Client: A tryptophan lies on a strand within the site my nanobody is meant to cover. The target is an (S)-ureidoglycine aminohydrolase cupin domain-containing protein from Pseudomonadota.

Target sequence: MSLLVTIDTNPSSEPKHSKCPPERLLEGDPSFKTWAQDASRGDTIKTGVWEATPGVNRSIKGETLEFCHIISGVIELTEEGQEPRIFRAGDSFVMKPGYVGTWKTIETVRKIYVVVS

Starting nanobody: EVQLVESGGGLVQPGGSLRLSCAASGFTVRANTMGWFRQAPGQEREFVALIASGGGYTDYSDSAKGRFTISRDNAKNTVYLQMNSLKPEDTGVYFCAADRHYGDFAGREGYDYWGQGTQVTVSS

In silico complex, binder last:
Amino acid sequence: MSLLVTIDTNPSSEPKHSKCPPERLLEGDPSFKTWAQDASRGDTIKTGVWEATPGVNRSIKGETLEFCHIISGVIELTEEGQEPRIFRAGDSFVMKPGYVGTWKTIETVRKIYVVVS
Amino acid sequence: EVQLVESGGGLVQPGGSLRLSCAASGFTVRANTMGWFRQAPGQEREFVALIASGGGYTDYSDSAKGRFTISRDNAKNTVYLQMNSLKPEDTGVYFCAADRHYGDFAGREGYDYWGQGTQVTVSS
């Protein structure tokens, strides 16, 4: 059993498909794909790859922290009470516990995520 | 090994209340989407309530809204369903379920782990 886990940013395995719930959906009809690639400490640290097609949804972190690294695509994030910010391939950011904002996918986005709960 | 064990079911009069519990082992409830479902005899299992990982989002079926509340106790690794104003049509077996995938967008489907269920009977 290896303790070094590679994250495959171009996975060939079947993703979990999902849709935005109605109460979080603001525009469009985005579709999501998730490739879970590691889970540690009883699932309280999850790492994987995620993809979204264009659309706009609310992003509400509650008690979680989420690190994101953008592999491809273009998004615009607007934290409540703040100016919008654009993120593209190569950009990274953290949404801290308590974060509430809008996630706008402008061009189909793929990211690495690490979620801490 | 993942296990979900429901308890708290029973016989109750219309208008009464029950609190169901779901004790989880093998994973942490706060890190995952947890749901409650129910099934009456001869009917398909139907969604009742969910609480998303991190606790920032809950969702309820139309029949549960305003009467039922899902919550969790992270220290006990347990999820609850508080059921108030119970009606005969709430009768059924109630199941706890878990979706352990990356969970920003918790849904009413895609739950891979299920408990054995606890019977709720609402009758005069």
């Amino acid at each position: 059993m290896s303790l070094l886990v590679t994250i495959d940013t171009n996975p060939s395995s079947e993703p979990k498909h999902s849709k935005c719930p109605p109460e979080r959906l603001l525009e469009g009809d985005p579709s999501f794909k998730t490739w879970a690639q590691d889970a540690s400490r009883g699932d309280t640290i999850k790492t994987g790859v995620w993809e979204a097609t264009p659309g706009v949804n609310r992003s509400i972190k509650g008690e979680t922290l989420e690190f994101c690294h953008i592999i491809s695509g273009v998004i615009e994030l607007t934290e409540e009470g703040q100016e919008p910010r654009i993120f593209r391939a190569g950009d990274s950011f953290v949404m801290k516990p308590g974060y509430v904002g809008t996630w706008k996918t402008i061009e189909t986005v793929r990211k690495i995520y690490v979620v801490v709960s | 090994e993942v296990q979900l064990v429901e308890s708290g079911g029973g016989l109750v009069q219309p208008g009464g209340s029950l609190r169901l519990s779901c004790a989880a082992s093998g994973f942490t409830v706060r890190a995952n989407t947890m749901g409650w479902f129910r099934q009456a005899p001869g009917q398909e299992r139907e969604f009742v309530a969910l609480i998303a990982s991190g606790g920032g989002y809950t969702d309820y079926s139309d029949s549960a809204k305003g009467r039922f509340t899902i919550s969790r106790d992270n220290a006990k690794n347990t999820v609850y369903l508080q059921m108030n104003s119970l009606k005969p049509e709430d009768t059924g077996v109630y199941f706890c379920a878990a979706d352990r995938h990356y969970g920003d967008f918790a849904g009413r489907e895609g739950y891979d782990y299920w408990g054995q269920g606890t019977q709720v009977t609402v009758s005069s």

Consultant: All structures and outcomes here are computed, and none has been measured. Numbering runs sequentially along each chain, not by an antibody scheme.

That tryptophan is the target's Trp50. Along with target Tyr113 and Val115, it initially meets Tyr102 in the binder's CDR3 loop. The binder's CDR1 lies along target Gly42 to Lys46, while CDR2 reaches target Pro21, Glu23 and Arg24.

Client: Can Ala31Tyr, Gly54Lys and Asp99Asn together be regarded as beneficial?

Consultant: No, they are predicted to be severely detrimental. In the starting binder, Ala31 rests against target Asp43 and Thr44, Gly54 grazes a target loop, and Asp99 forms a salt bridge with target Lys16. The variant cannot be placed reliably, so crowding at 31 and lost charge at 99 are only possible causes.

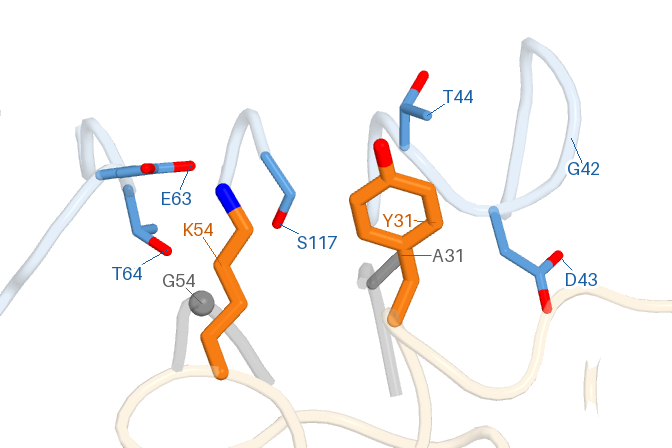
Ala31Tyr and Gly54Lys near target Asp43, Thr44, Glu63 and Thr64, with old side chains gray, new ones orange and target residues blue. In every panel, a dashed line is a polar contact in that particular model; some don't hold up in repeat predictions, and the text doesn't count them.

Client: Suppose Gly107Glu is introduced. What happens to binding?

Consultant: Probably very little, by prediction. This CDR3 position goes from having no steady partner to touching target Ser18, without evident benefit. The starting design remains the incumbent, meaning the best so far.

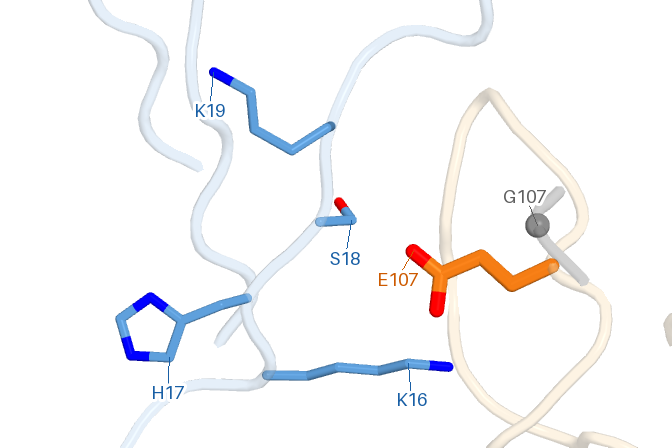
Gly107Glu beside target Lys16, His17, Ser18 and Lys19.

Client: With Ala31Arg and His101Trp, does the binder hold on more firmly?

Consultant: No, far less firmly in the model. Arg31 reaches target Ser117, while Trp101 leaves target Lys16 for the surface around Ala36. The binder shifts, and its Thr28 loses its hydrogen bonding to target Gly42. The larger side chains may fit only by displacing CDR1.

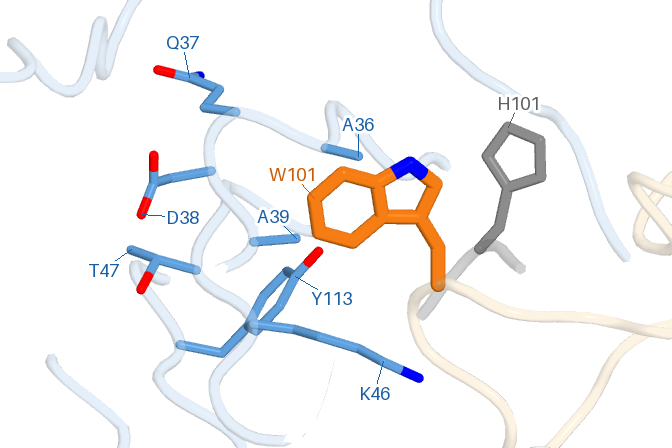
His101Trp among target Ala36, Asp38, Ala39 and Lys46.

Client: I'm planning Tyr102Ser with Gly103Ile. What happens?

Consultant: Predicted binding increases, and this variant becomes the incumbent. Ser102 gives up the tyrosine's packing and its hydrogen bonds to target Glu66 and Lys111. Ile103, where glycine had no steady contact, takes over target Trp50, Tyr113 and Val115, and binder Asp104 gains a hydrogen bond to Trp50. A branched hydrocarbon plausibly suits this hydrophobic patch, though neither change can take the credit alone.

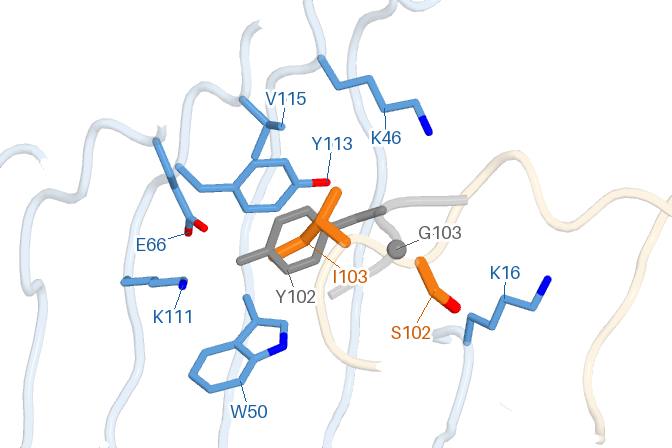
Tyr102Ser and Gly103Ile with target Trp50, Glu66, Tyr113 and Val115.

Client: How does a variant with Thr28Arg, Gly55Glu and Asp104Glu rank against the incumbent?

Consultant: The variant is predicted to be stronger, and all three changes carry forward. Arg28 keeps the backbone hydrogen bond to target Gly42 and packs against it. Glu55 in CDR2 adds a salt bridge to target Arg24 and contact with Ile60. Glu104 loses the aspartate's hydrogen bonds to target Ser18 and Trp50 and sits near the like-charged Glu66. Which change supplies the gain is unresolved.

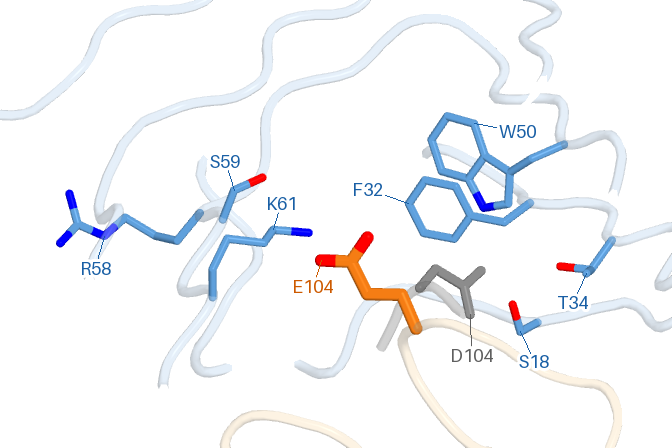
Asp104Glu near target Ser18, Phe32, Trp50 and Lys61.

Client: Are Asn32Gly, Glu55Gly and Ile103Asp beneficial as a set?

Consultant: No, the computed effect is very detrimental. Gly32 loses the asparagine's hydrogen bonds to target Asp43 and Lys46, and Gly55 lets go of target Arg24 and Ile60. Asp103 hydrogen-bonds to target Ser18 and Trp50 but leaves Tyr113 and Val115. Stripping water from a carboxylate beside that patch may add to the cost.

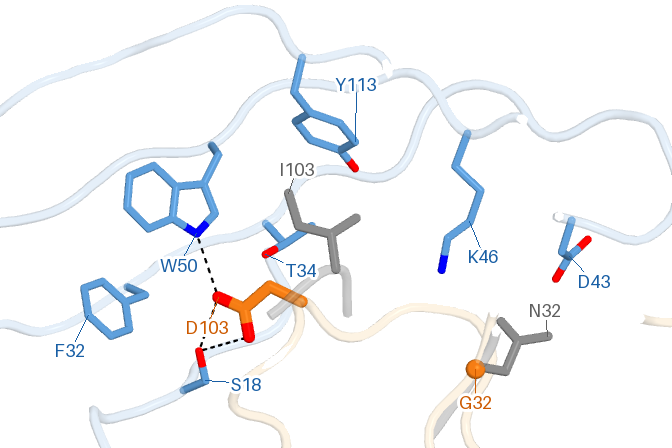
Ile103Asp and Asn32Gly with target Ser18, Asp43, Lys46 and Trp50.

Client: Suppose the binder takes Arg30Ser and Glu55Gly. What follows?

Consultant: Binding is expected to weaken. Ser30 hardly reaches target Ser117, where the arginine rests. Gly55 trades its salt bridge and packing for a backbone hydrogen bond to target Ile60, and binder Phe27 loses contact with target Asp43. Either change could be responsible.

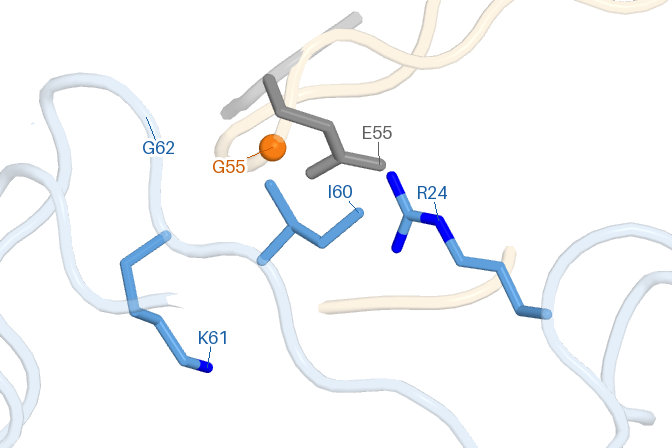
Glu55Gly beside target Arg24 and Ile60.

Client: Would Arg28Thr, His101Trp and Ile103Gly give a firmer hold?

Consultant: No, the predicted hold is much looser. Thr28 retains the backbone bond to target Gly42, and Trp101 adds contact with target Ala39. Gly103, however, abandons target Trp50, Tyr113 and Val115. With the binder's Tyr102 already gone, leaving that patch uncovered is a likely contributor.

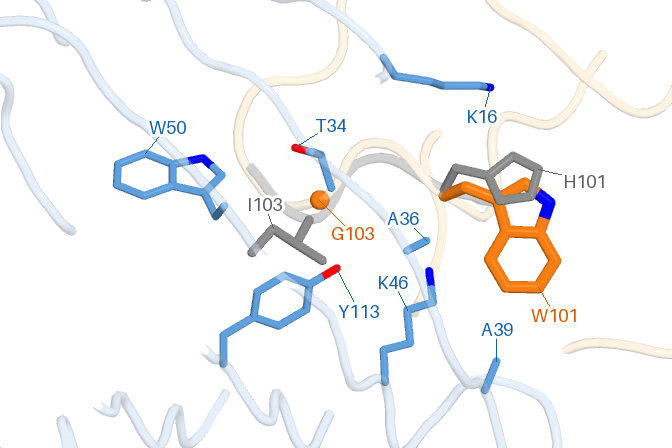
His101Trp and Ile103Gly with target Ala36, Ala39, Trp50 and Tyr113.

Client: I'm considering His101Arg alone. What does binding do?

Consultant: It increases in the model, and Arg101 joins the incumbent. It keeps the contact with target Ala36 and adds packing against Lys16, despite their shared positive charge. Binder Ser102 gains a backbone hydrogen bond to target Lys46, and binder Glu104 a salt bridge to target Arg24. A better-seated CDR3 may outweigh the repulsion.

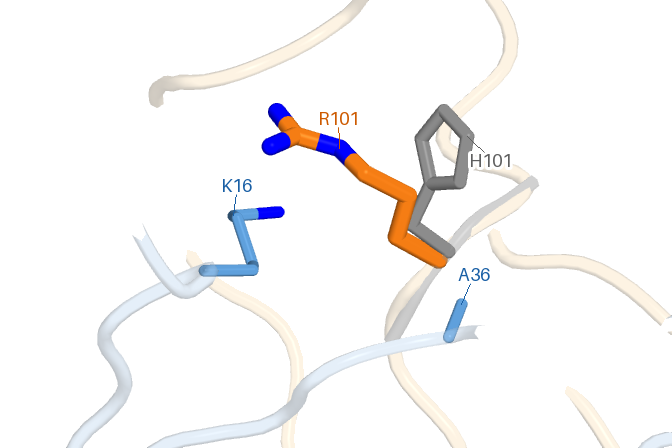
His101Arg next to target Lys16 and Ala36.

Client: Rank Tyr57Asn, Ile103Tyr and Phe105Tyr together against the incumbent.

Consultant: The incumbent is predicted to bind far more strongly. Asn57 still touches target Pro21. Tyr103 covers the hydrophobic patch and hydrogen-bonds to target Glu66 and Lys111, but Tyr105 loses the phenylalanine's contacts with target Cys20 and Asn57. Binder Ser102 and Glu104 also lose their bonds to target Lys16 and Arg24, respectively, suggesting that the added bulk disturbs the loop.

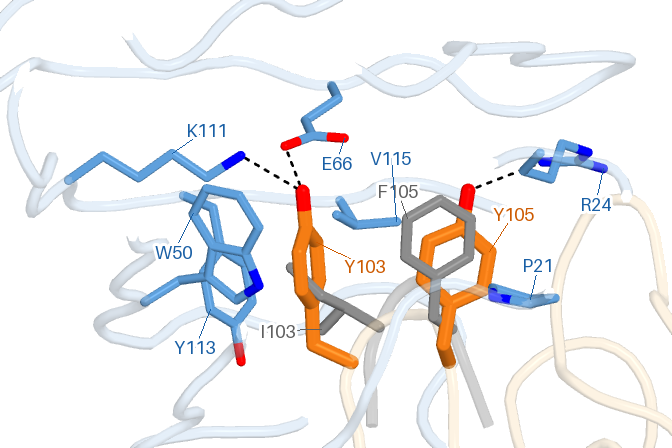
Phe105Tyr and Ile103Tyr with target Pro21, Arg24, Trp50 and Glu66.

Client: Can Ala31Gln with Phe105Trp be counted as helpful?

Consultant: No, the pair is modelled as very harmful. Gln31 loses the alanine's contact with target Thr44, and binder Arg28 comes away from target Gly42. Trp105 gains target Lys19 but loses Asn57. Either replacement may be too large for its place.

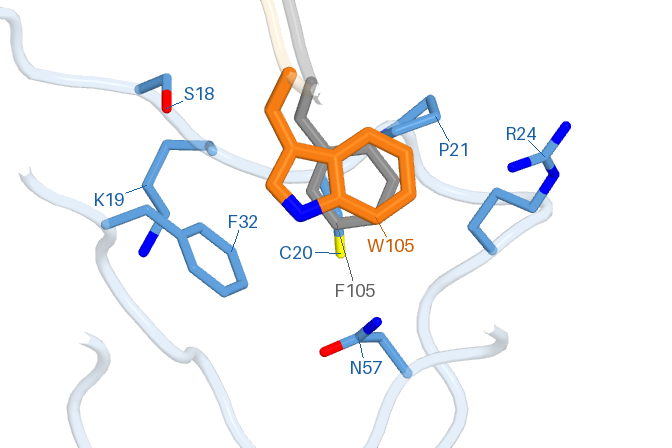
Phe105Trp among target Lys19, Cys20, Pro21, Phe32 and Asn57.

Client: Suppose Phe105Gln goes in by itself. What happens?

Consultant: Predicted binding weakens. Phenylalanine fits among target Cys20, Pro21, Arg24, Phe32 and Asn57, whereas glutamine no longer touches Arg24 or Asn57. A flexible, polar side chain probably fills this space less well than a flat, nonpolar ring.

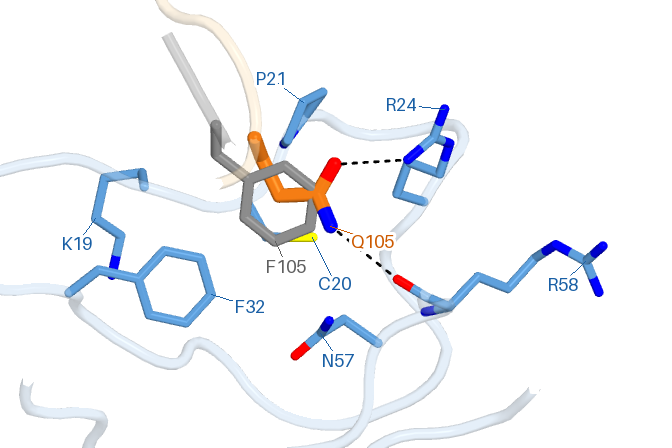
Phe105Gln with target Cys20, Pro21, Arg24, Phe32 and Asn57.

Client: Does Ala31Thr make the binder hold more firmly?

Consultant: No, much less firmly, according to the prediction. Thr31 keeps the alanine's contacts and even adds a hydrogen bond to the backbone of target Asp43. Yet binder Phe27 loses Asp43, and binder Arg28 loses its backbone bond and packing with target Gly42. Even a little extra bulk here seems to pry the neighboring part of CDR1 away.

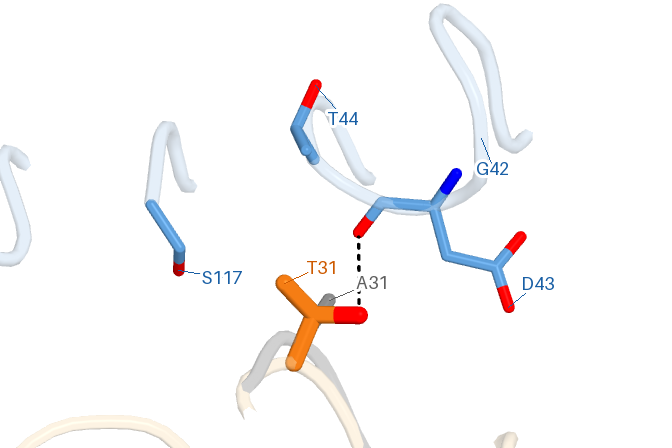
Ala31Thr beside target Gly42, Asp43 and Thr44.

Client: I'm planning Arg30Ser, Arg101Trp and Ile103Asp. What should I expect?

Consultant: Computed binding decreases. Position 30 has little contact to lose, and Trp101 keeps target Lys16 and Ala36. Asp103 again exchanges target Tyr113 and Val115 for polar contacts, while binder Ser102 loses its bonds to target Lys16 and Lys46. The new hydrogen bonds apparently do not compensate.

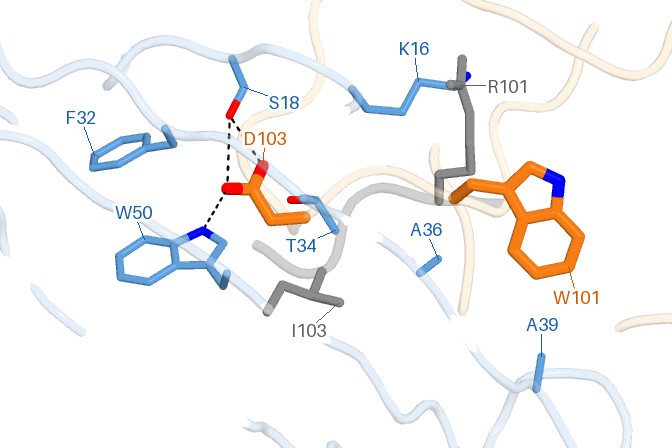
Ile103Asp and Arg101Trp with target Lys16, Ser18, Ala36 and Trp50.

Client: Which ranks higher, the incumbent or a variant with Asn32Phe, Glu55Pro and Tyr57Gly?

Consultant: The incumbent, by a wide predicted margin. Phe32 cannot reproduce the asparagine's hydrogen bonds to target Asp43 and Lys46. Pro55 replaces the salt bridge to target Arg24 with a backbone hydrogen bond, and Gly57 loses target Pro21. Binder Arg28 also separates from target Gly42, so the damage may involve both CDR1 and CDR2.

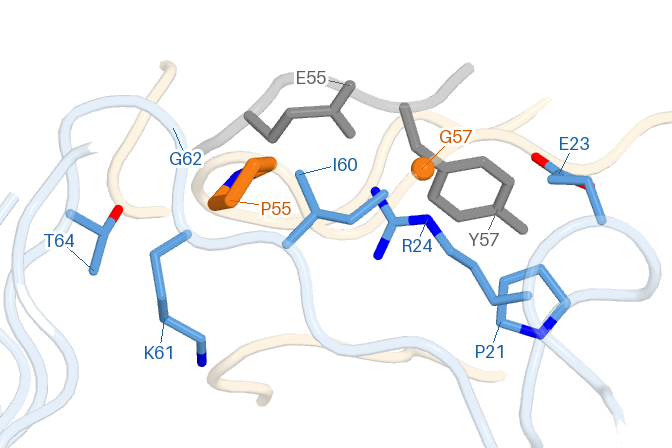
Glu55Pro and Tyr57Gly near target Pro21, Arg24, Lys61 and Gly62.

Client: Is the combination of Arg28Gln, Tyr57Met and Ile103Phe beneficial?

Consultant: No, it is predicted to be detrimental. Gln28 preserves the arginine's contacts, Met57 moves from target Pro21 to Glu23, and Phe103 keeps the hydrophobic patch while adding target Thr34. These contacts do not clearly explain the decline.

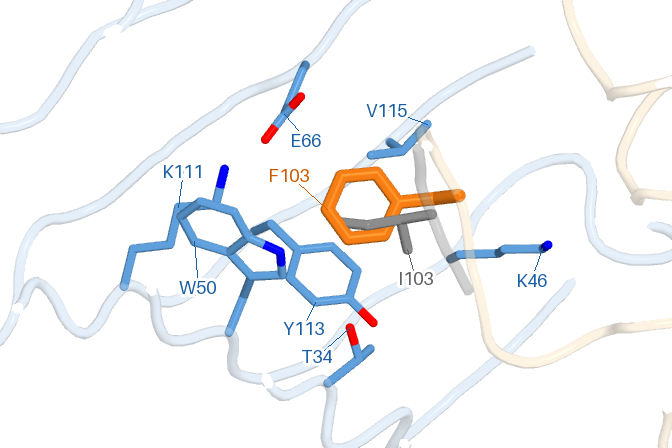
Ile103Phe among target Thr34, Trp50, Tyr113 and Val115.

Client: Suppose Phe27Ser, Tyr57Val and Ile103Asn are introduced. How does binding respond?

Consultant: It is expected to weaken sharply. In the incumbent, Phe27 touches target Asp43, Tyr57 touches target Pro21, and Ile103 covers the Trp50 patch. No dependable arrangement emerges for the variant, so blaming lost packing is only an inference.

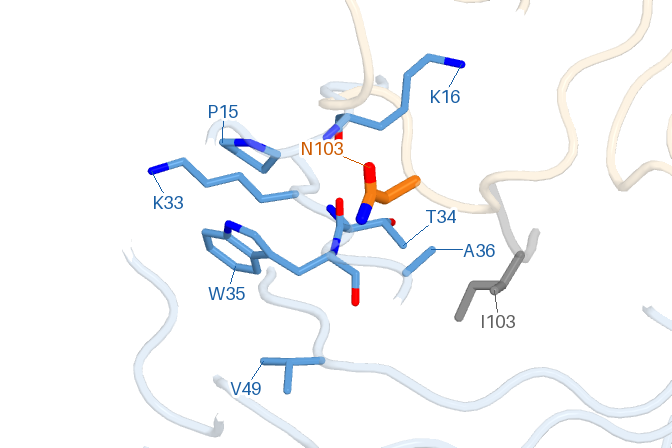
Ile103Asn, with the variant overlaid on the incumbent's pose, near target Lys16, Thr34 and Ala36.

Client: Would Glu55Phe tighten the hold?

Consultant: No, the modelled hold is about as firm as before, and the incumbent stays. Phe55 keeps contact with target Ile60 but has no salt bridge to Arg24. That bridge may be dispensable, or the ring's packing may make up for it.

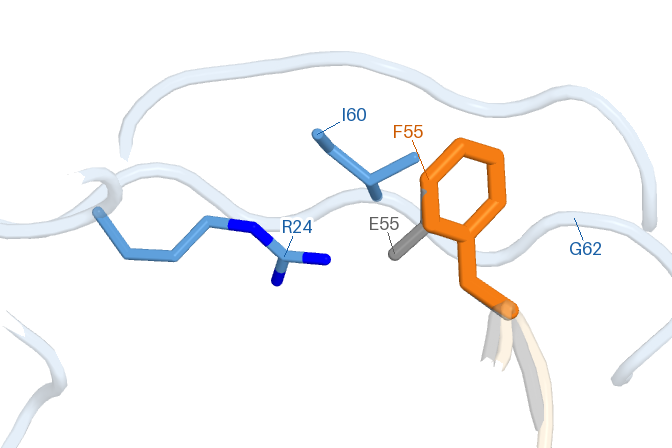
Glu55Phe beside target Arg24, Ile60 and Gly62.

Client: Which design is best overall?

Consultant: The one carrying Thr28Arg, Gly55Glu, His101Arg, Tyr102Ser, Gly103Ile and Asp104Glu. It is predicted to bind far better than the start, with a confidently modelled interface.

Its sequence: EVQLVESGGGLVQPGGSLRLSCAASGFRVRANTMGWFRQAPGQEREFVALIASGEGYTDYSDSAKGRFTISRDNAKNTVYLQMNSLKPEDTGVYFCAADRRSIEFAGREGYDYWGQGTQVTVSS

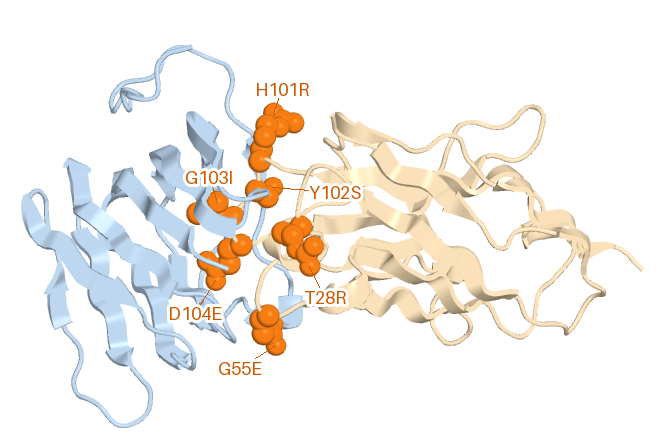
The whole final complex, with the target pale blue, the binder pale orange and side chains that differ from the start as orange spheres.

Client: What does this target want from a binder?

Consultant: The predictions favor nonpolar CDR3 side chains in two places: Ile103 on target Trp50, Tyr113 and Val115, and Phe105 against target Cys20, Pro21 and Phe32. Every variant replacing either fares worse, although only Phe105Gln isolates the effect. Around them, the favored binder has Arg101 against target Lys16 and Ala36, a small, polar Ser102, and complementary charges: Asp99 for target Lys16, Arg100 for target Asp43, and Glu104 for target Arg24 and Lys61.

In CDR1, they favor a small Ala31, an Asn32 that hydrogen-bonds to target Asp43 and Lys46, and a backbone at 28 that pairs with target Gly42. Binder position 55 accepts glutamate or phenylalanine, and 107 glycine or glutamate.

They argue against enlarging residue 31, putting polar side chains at 103 or 105, and gaining a local contact at the expense of the neighboring backbone bonds.